Designing an antibody Fv against a Wellingtonvirus ParB/Sulfiredoxin domain

The target was a ParB/Sulfiredoxin domain-containing protein from Wellingtonvirus, possibly just one domain of it. Its site was mostly helical, with a short stretch of loop, and mixed charged and nonpolar side chains.

Target sequence: MSQSELAAYAESYRSDNNDGSEFFFPAHEGHWEERVLHPSDFSDLWSTSAEAREYLEAEIRMRVKDELPHADFVDMLRHGVKCAVIATCINGRYRLWDGHHRVATAIIRNEPITAVVGYRCLSQVI

Starting Fv: VH: EVQLVESGGGLVQPGGSLRLSCAASGYTFTDYDIHWVRQAPGKGLEWVGYNFLLVDYSNYNEKFKGRFTISSDKSKNTAYLQMNSLRAEDTAVYYCSRAHPRNYFDYWGQGTLVTVSS VL: DIQMTQSPSSLSASVGDRVTITCRASQAINNYLAWYQQKPGKAPKLLIYSASNLQTGVPSRFSGSGSGTDFTLTISSLQPEDFATYYCQEADSSPVTFGQGTKVEIK

A model of the two together, with the target as the first chain:
């Protein structure tokens, strides 16, 4: 995908989990690329695999209790994450715009995950 | 009263297979994960893996992947450890224990001995 | 994988002594640490969870402290029934790992 296509795709998710931090910049102000990330890259989100597991199991338990759809989460646990997540990176730290359950699953399975990653234009590199 | 009872241990030849059971009672089975932990004679504790009982999902210490399979049957309040391609080094007492996602093992079974010997 | 190193590997003590066992994690684990007691031929018994919380039914002479990488189990006044092997365990990651154990023997 081109830069403009990646940026437009990412922008549609910027508001969903926006915490007001510098990580949630307008997508057109960033350089976007497709990357493979590893569980250790997300230590800022969940410092431990036990925290990630607690998060995902609680979601599944809640959905089962409330008779809500949960089959996709179980499928990810069994077979791995198929779809890329959306994140931004500042000084080696990541923040998700979308894909918290997918990242938790990747941490639980100790497997890499594909991501569309945004970097704030060059003013952040140095 | 929370109880976990392992069964299925015994003597088996190298290369053989054995299935252990962990029967749980006294609590809501699906509210907790079940873990398997083993202890070789005179040695310390070694984690084998766990089962997320609500959806029968398991994960393992990498050392055992491919040889050991953990599963559960909610209708029987029972977890299983299937062990294949057994080696002498797998000789141990095998415990099941429960934990919520945080891995504090608050109740343990009494263990079942597996001996792998010619 | 997180390595858990206990010290000492064994100790001898008299009834009434204060006993201290230490556990070091190879990386920071916050307060996600448990202590277990195991007597010969028995399953381990949870003593302490979250580094310092006493499990229900455990005598108050047992206490835990520490966070990050360095943790301590203390028995304030050793009793005859406390002769056992003690294990620390990180509750932080996968695979779950235990310390090598500390055997407490009567002097």
């Amino acid at each position: 995908m081109s830069q403009s296509e990646l940026a437009a795709y990412a922008e549609s998710y910027r508001s969903d989990n926006n915490d007001g931090s510098e990580f949630f910049f307008p997508a057109h102000e960033g350089h976007w690329e497709e990357r493979v990330l590893h569980p250790s890259d997300f230590s800022d989100l969940w410092s431990t695999s036990a925290e990630a597991r607690e998060y995902l199991e609680a979601e599944i338990r809640m959905r089962v209790k409330d008779e809500l759809p949960h089959a996709d989460f179980v499928d990810m646990l069994r077979h791995g994450v198929k779809c890329a997540v959306i994140a931004t990176c500042i000084n080696g730290r990541y923040r998700l715009w979308d894909g918290h359950h997918r990242v938790a699953t990747a941490i639980i399975r100790n497997e890499p995950i594909t991501a569309v990653v945004g970097y704030r234009c060059l003013s952040q590199v140095i | 009263e929370v109880q976990l009872v392992e069964s299925g241990g015994g003597l088996v030849q190298p290369g053989g297979s054995l299935r252990l059971s962990c029967a749980a009672s006294g609590y809501t089975f699906t509210d907790y994960d079940i873990h398997w932990v083993r202890q070789a004679p005179g040695k310390g504790l070694e984690w084998v893996g766990y089962n997320f009982l609500l959806v029968d999902y398991s994960n393992y210490n990498e050392k055992f992947k491919g040889r050991f399979t953990i599963s559960s049957d909610k209708s029987k309040n029972t977890a299983y450890l299937q062990m294949n391609s057994l080696r002498a080094e797998d000789t141990a007492v095998y415990y099941c224990s429960r934990a919520h996602p945080r891995n504090y093992f608050d109740y343990w079974g009494q263990g079942t001995l597996v001996t792998v010997s010619s | 994988d997180i390595q858990m190193t206990q010290s000492p590997s064994s100790l001898s003590a008299s009834v009434g002594d204060r006993v201290t066992i230490t556990c070091r994690a190879s990386q920071a684990i916050n307060n996600y640490l448990a202590w277990y007691q195991q007597k010969p031929g028995k399953a381990p018994k949870l003593l302490i969870y979250s580094a310092s919380n006493l499990q229900t039914g455990v005598p108050s002479r047992f206490s835990g402290s520490g966070s990050g990488t360095d943790f301590t189990l203390t028995i304030s006044s050793l009793q005859p029934e406390d002769f056992a092997t003690y294990y620390c365990q990180e509750a932080d990651s996968s695979p779950v790992t235990f310390g090598q154990g500390t055997k407490v023997e009567i002097k």

All structures and effects were computed, and none was measured by experiment. Numbering runs sequentially along each chain, rather than by an antibody scheme. Binder residues carry VH or VL, while residues without a chain label are the target's. Each mutant was compared with the working design, the best one up to that point.

1. With VH D31→G, VH Y57→E and VH P101→Y, the binder was predicted to bind far less tightly. VH Y57 had rested against L77 and R78, and VH P101 against E54, while VH D31 only grazed R61. The mutant could not be placed reliably, so its contacts were unknown, though glutamate seemed a poor partner for nonpolar L77.

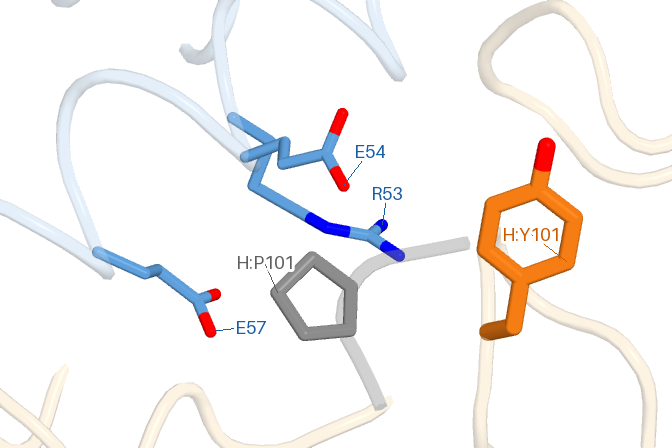
VH P101→Y, laid onto the earlier pose, is shown near R53, E54 and E57, with old side chains gray, new ones orange and target residues blue. Here and below, any dashes link polar atoms that lie close in one sampled model; some don't hold up in repeat predictions, and the text doesn't count them.

2. The VH F52→L, VH D56→G and VL D92→T mutant engaged the target far less strongly in the model. VH F52 had nestled among E57, I60, R61 and L77. The backbone of VH D56 had hydrogen-bonded to R78, and that of VL D92 to T48 and A50. No dependable structure emerged to show which change mattered.

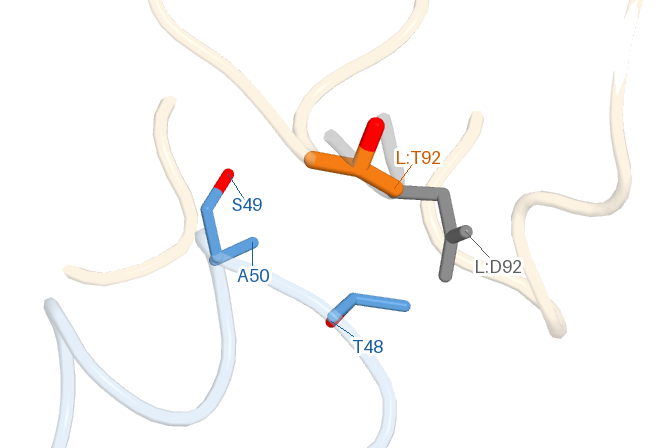
VL D92→T is shown beside T48, S49 and A50.

3. Note: VH Y32→K, VH Y57→F and VH P101→G were expected to weaken the complex. VH F57 kept L77 and traded R78 for I108, while VH 32 stayed marginal. VH G101 lost proline's backbone hydrogen bond to R53 and most of its contact with E54, a plausible cost of a flexible residue with no side chain.

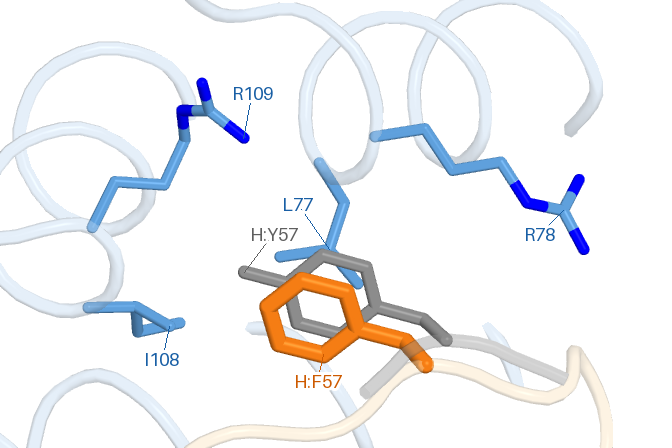
VH Y57→F is shown with L77, R78, I108 and R109.

4. VH D31→H, VH L54→Q and VH P101→V seemed to hurt predicted binding badly. VH L54 had lain against I60, R61 and V64, a largely nonpolar patch that glutamine might have suited poorly. The mutant's position was too uncertain to check this.

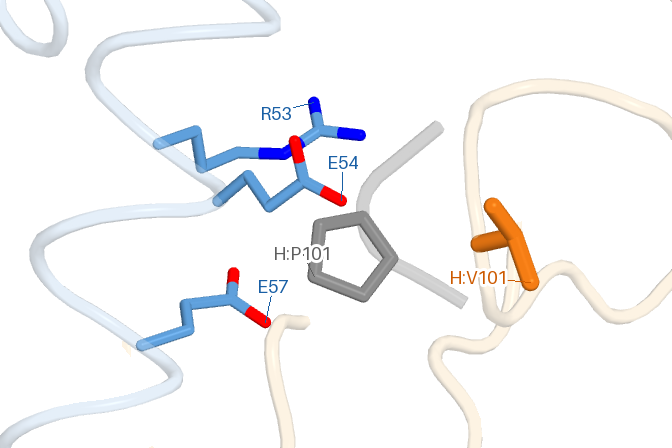
VH P101→V, laid onto the earlier pose, is shown near R53, E54 and E57.

5. With VH D31→K, VH D56→F and VH Y57→L, the modelled binder appeared to bind far less tightly. No trustworthy arrangement was found. Possible causes included putting lysine near positive R61 and remodelling the loop that had held L77 and R78.

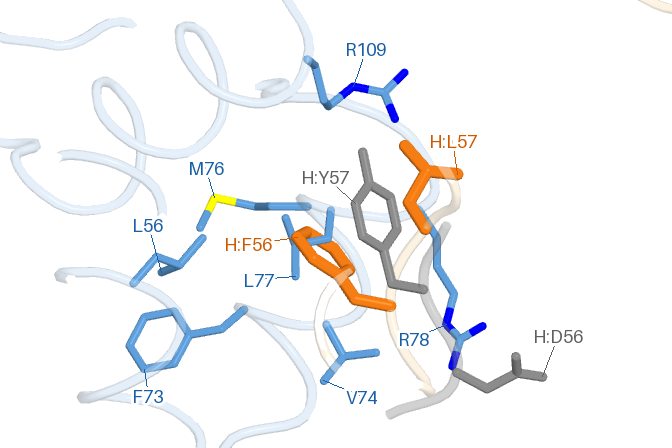
VH Y57→L and VH D56→F, laid onto the earlier pose, are shown near V74, L77 and R78.

6. The VH D56→A, VL Y32→F and VL S94→A mutant was predicted to engage the target far less strongly. VL Y32 had touched T48 and hydrogen-bonded to E51, and phenylalanine lacked the hydroxyl for that bond. The other two residues had bonded through their backbones, to R78 and S49. The new contacts could not be established.

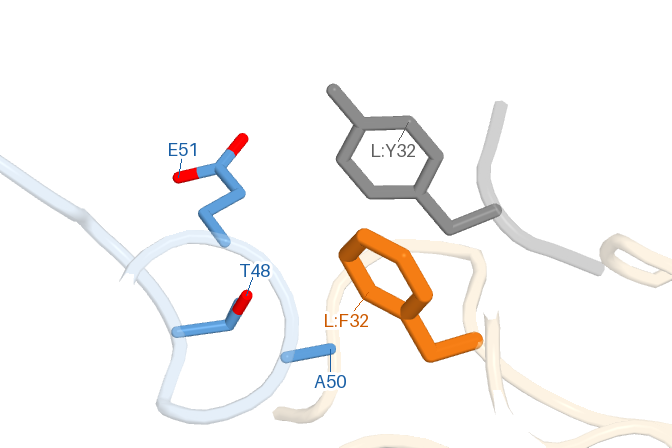
VL Y32→F is shown with T48, A50 and E51.

7. Note: VH Y57→F, VH N103→P and VL D92→G were expected to strengthen the complex. VH F57 added I108 to its contacts with L77 and R78, while VH P103 gave up a hydrogen bond to R53. VL G92 kept the backbone bonds to T48 and A50, and VL N30 gained a bond to S47. Removing an acid near E51 may have helped, but no substitution was tested alone. This mutant became the working design.

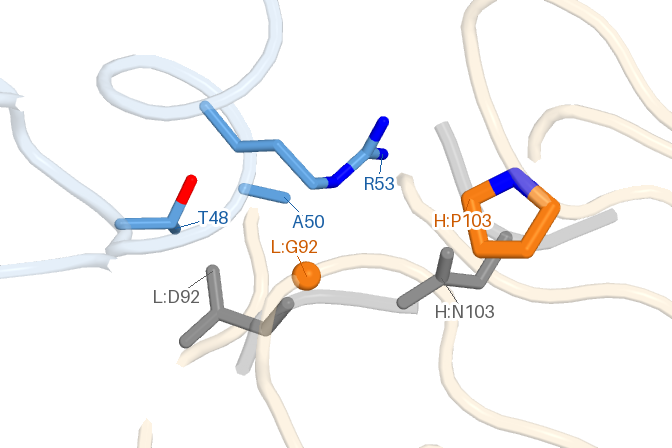
VL D92→G and VH N103→P are shown with T48, A50 and R53.

8. VH D31→Y, VL N30→D and VL G92→S seemed to hurt computed binding. VH 31 remained marginal and VL S92 preserved the backbone bonds. However, VL D30 lost S47, and VL Y32 let go of E51, perhaps because the new carboxylate repelled that glutamate.

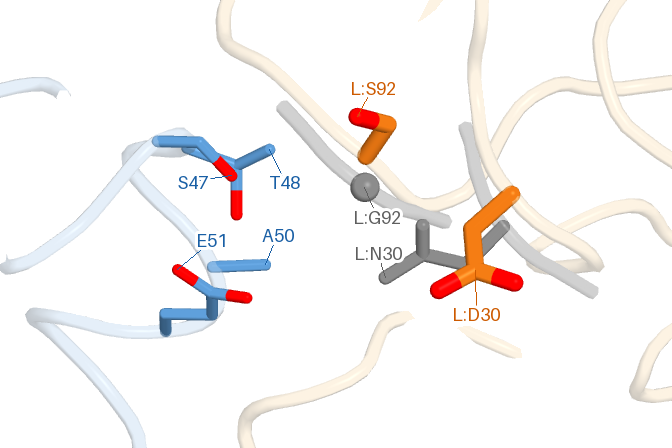
VL G92→S and VL N30→D are shown with S47, T48, A50 and E51.

9. With VH D31→I, VH F57→W and VL N30→L, the binder was predicted to bind far less tightly. Leucine could not repeat asparagine's hydrogen bond to S47, and tryptophan may have crowded L77 and I108. Without a credible model of the complex, both explanations remained guesses.

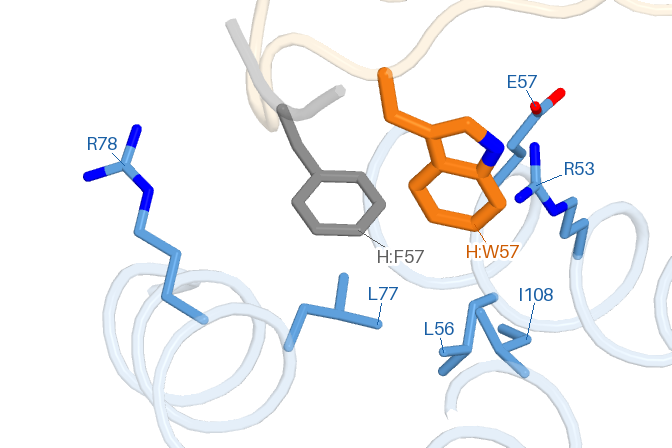
VH F57→W is shown near L77, R78 and I108.

10. The VH F29→I, VH D33→N and VH P101→L mutant engaged the target more strongly in the model. VH D33 had formed a salt bridge with R61 but sat close to negative E57. Neutral asparagine hydrogen-bonded to both, probably relieving repulsion. VH L101 kept the bond to R53 and extended its contact from E54 to E57 and A58. VH 29 stayed off the target, VH Y50 gained contact with E57, and VH F57 lost R78. All three substitutions were carried forward.

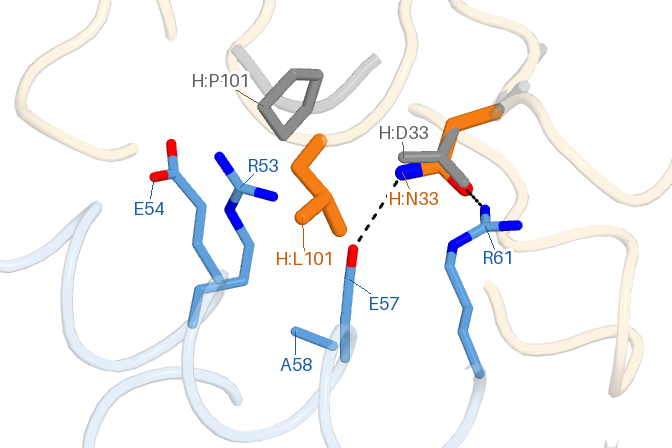
VH P101→L and VH D33→N are shown with R53, E54, E57, A58 and R61.

11. Note: VH L54→I, VL S94→V and VL P95→T were expected to strengthen the complex. VH I54 added K65 to R61 and V64. VL S94 had only brushed S49, whereas valine bonded to it through the backbone and reached I107 and I108. VL 95 made no lasting contact. The added nonpolar burial presumably outweighed losses elsewhere, including backbone bonds to R61 and T48. This became the working design.

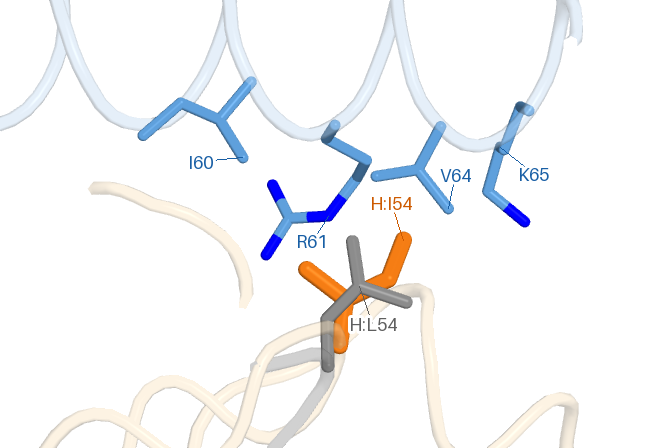
VH L54→I is shown with I60, R61, V64 and K65.

12. VH Y50→F, VH F57→L and VL Y32→R seemed to hurt predicted binding severely. VH F50 lost the hydrogen bond to E57, VH L57 shifted from I108 toward V74 and R78, and VH N59 lost its bond to the I108 backbone. VL R32 left T48 and formed salt bridges with E51 and E54, which evidently did not compensate.

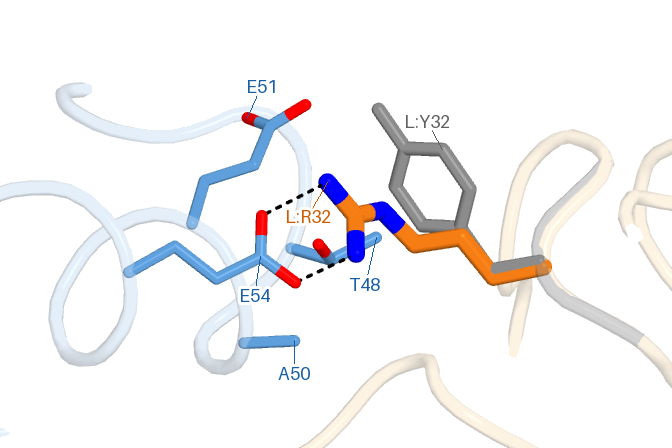
VL Y32→R is shown with T48, A50, E51 and E54.

13. With VH T30→N, VH I54→E and VL G92→N, the modelled binder appeared to bind less tightly. VH N30 lost the backbone bond to R61. VH E54 lost contact with K65 despite their opposite charges, and neighbouring VH V55 left I60. VL N92 gained backbone bonds along T48 to A50, but disturbing the nonpolar patch may have cost more.

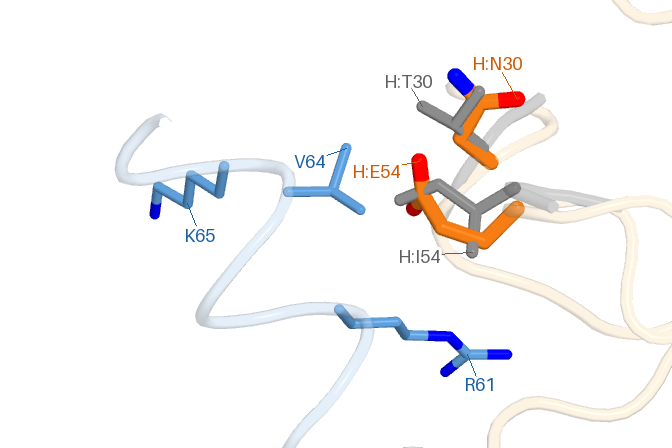
VH I54→E and VH T30→N are shown with R61, V64 and K65.

14. The VH F52→Y, VL Y32→F and VL G92→Q mutant was predicted to engage the target far less strongly. VH Y52 added hydrogen bonds, including one to the E57 backbone, but nearby contacts with E57, I60 and K65 disappeared. VL Q92 gained contact with T48 and A50. VL F32 lost E51, again suggesting that the tyrosine hydroxyl mattered.

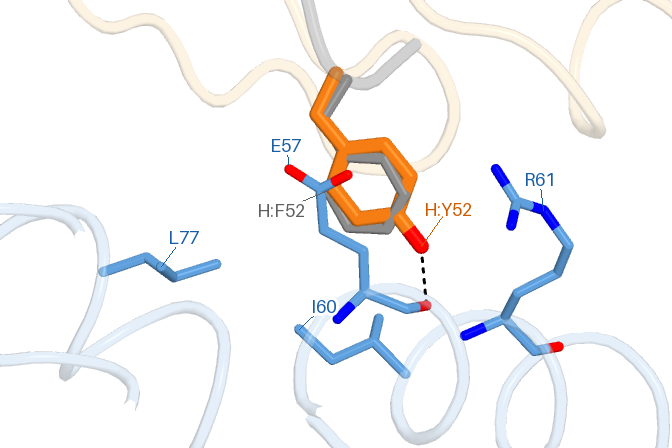
VH F52→Y is shown with E57, I60, R61 and L77.

15. Note: VH F52→L, VL N30→M and VL S93→A were expected to leave the complex about as stable. VH L52 lost I60, and VL M30 exchanged hydrogen bonds to S47 and E51 for contact with S47 and T48. VL A93 gained a backbone bond to R53, so gains and losses may have cancelled. The working design stayed unchanged.

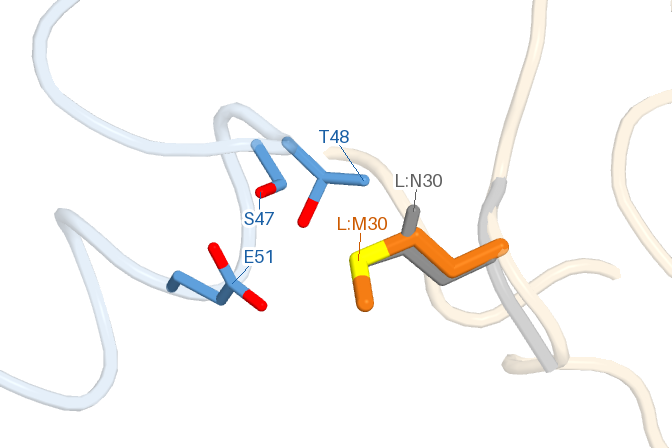
VL N30→M is shown with S47, T48 and E51.

16. VH T30→A, VH F57→R and VH L101→F seemed to hurt computed binding greatly. VH A30 lost its bond to R61. VH R57 left I108 and brought its charge near R109, a likely repulsion, while VH N59 also released I108. VH F101 touched more of the helix but lost the backbone bond to R53.

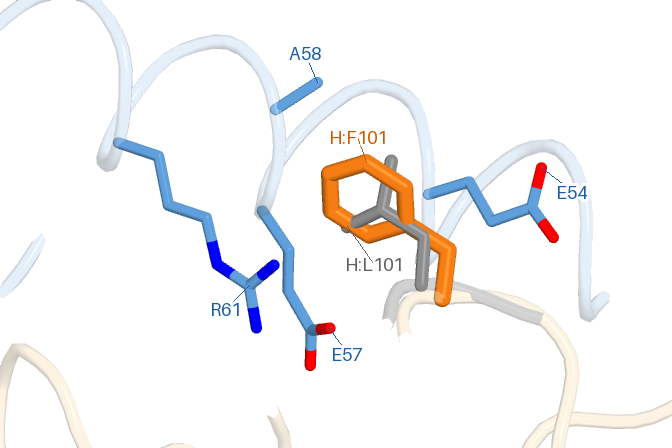
VH L101→F is shown with E54, E57, A58 and R61.

The best design was mutant 11, whose confidently modelled complex was predicted to bind far better than the starting Fv. It carried VH F29→I, D33→N, L54→I, Y57→F, P101→L and N103→P, with VL D92→G, S94→V and P95→T.

Final Fv: VH: EVQLVESGGGLVQPGGSLRLSCAASGYTITDYNIHWVRQAPGKGLEWVGYNFLIVDFSNYNEKFKGRFTISSDKSKNTAYLQMNSLRAEDTAVYYCSRAHLRPYFDYWGQGTLVTVSS VL: DIQMTQSPSSLSASVGDRVTITCRASQAINNYLAWYQQKPGKAPKLLIYSASNLQTGVPSRFSGSGSGTDFTLTISSLQPEDFATYYCQEAGSVTVTFGQGTKVEIK

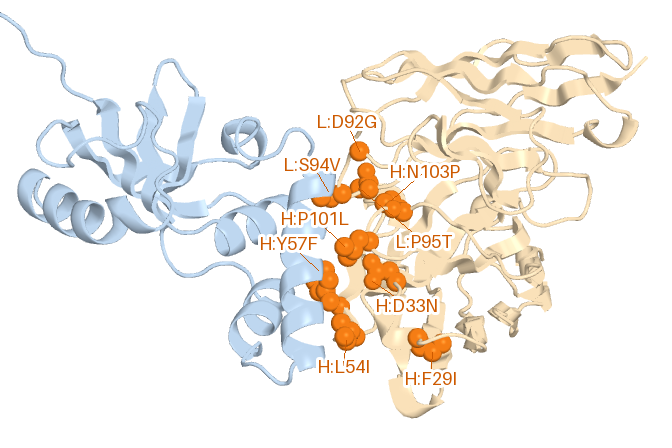
The whole final complex is shown with the target pale blue, the binder pale orange and side chains that differ from the start as orange spheres.

What did this target want? The predictions favored nonpolar side chains on its nonpolar patches: phenylalanine at VH 52 against I60, isoleucine at VH 54 against V64, phenylalanine at VH 57 against L77 and I108, and valine at VL 94 against I107 and I108. They favored leucine at VH 101 beside E54, and neutral hydrogen-bonding groups facing the acids, with VH N33 and VH Y50 at E57 and VL Y32 at E51. Salt bridges joined VH R102 to E54 and VH D31 to K65, and glycine sufficed at VL 92.

The predictions disfavored like charges near E51, E57 or R109, polar residues at VH 54, charged or aliphatic ones at VH 57, and aromatic ones at VH 101. Every mutant replacing VH D31, VH D56 or VL Y32 also fared worse. Because substitutions always came in groups, these preferences remained inferences.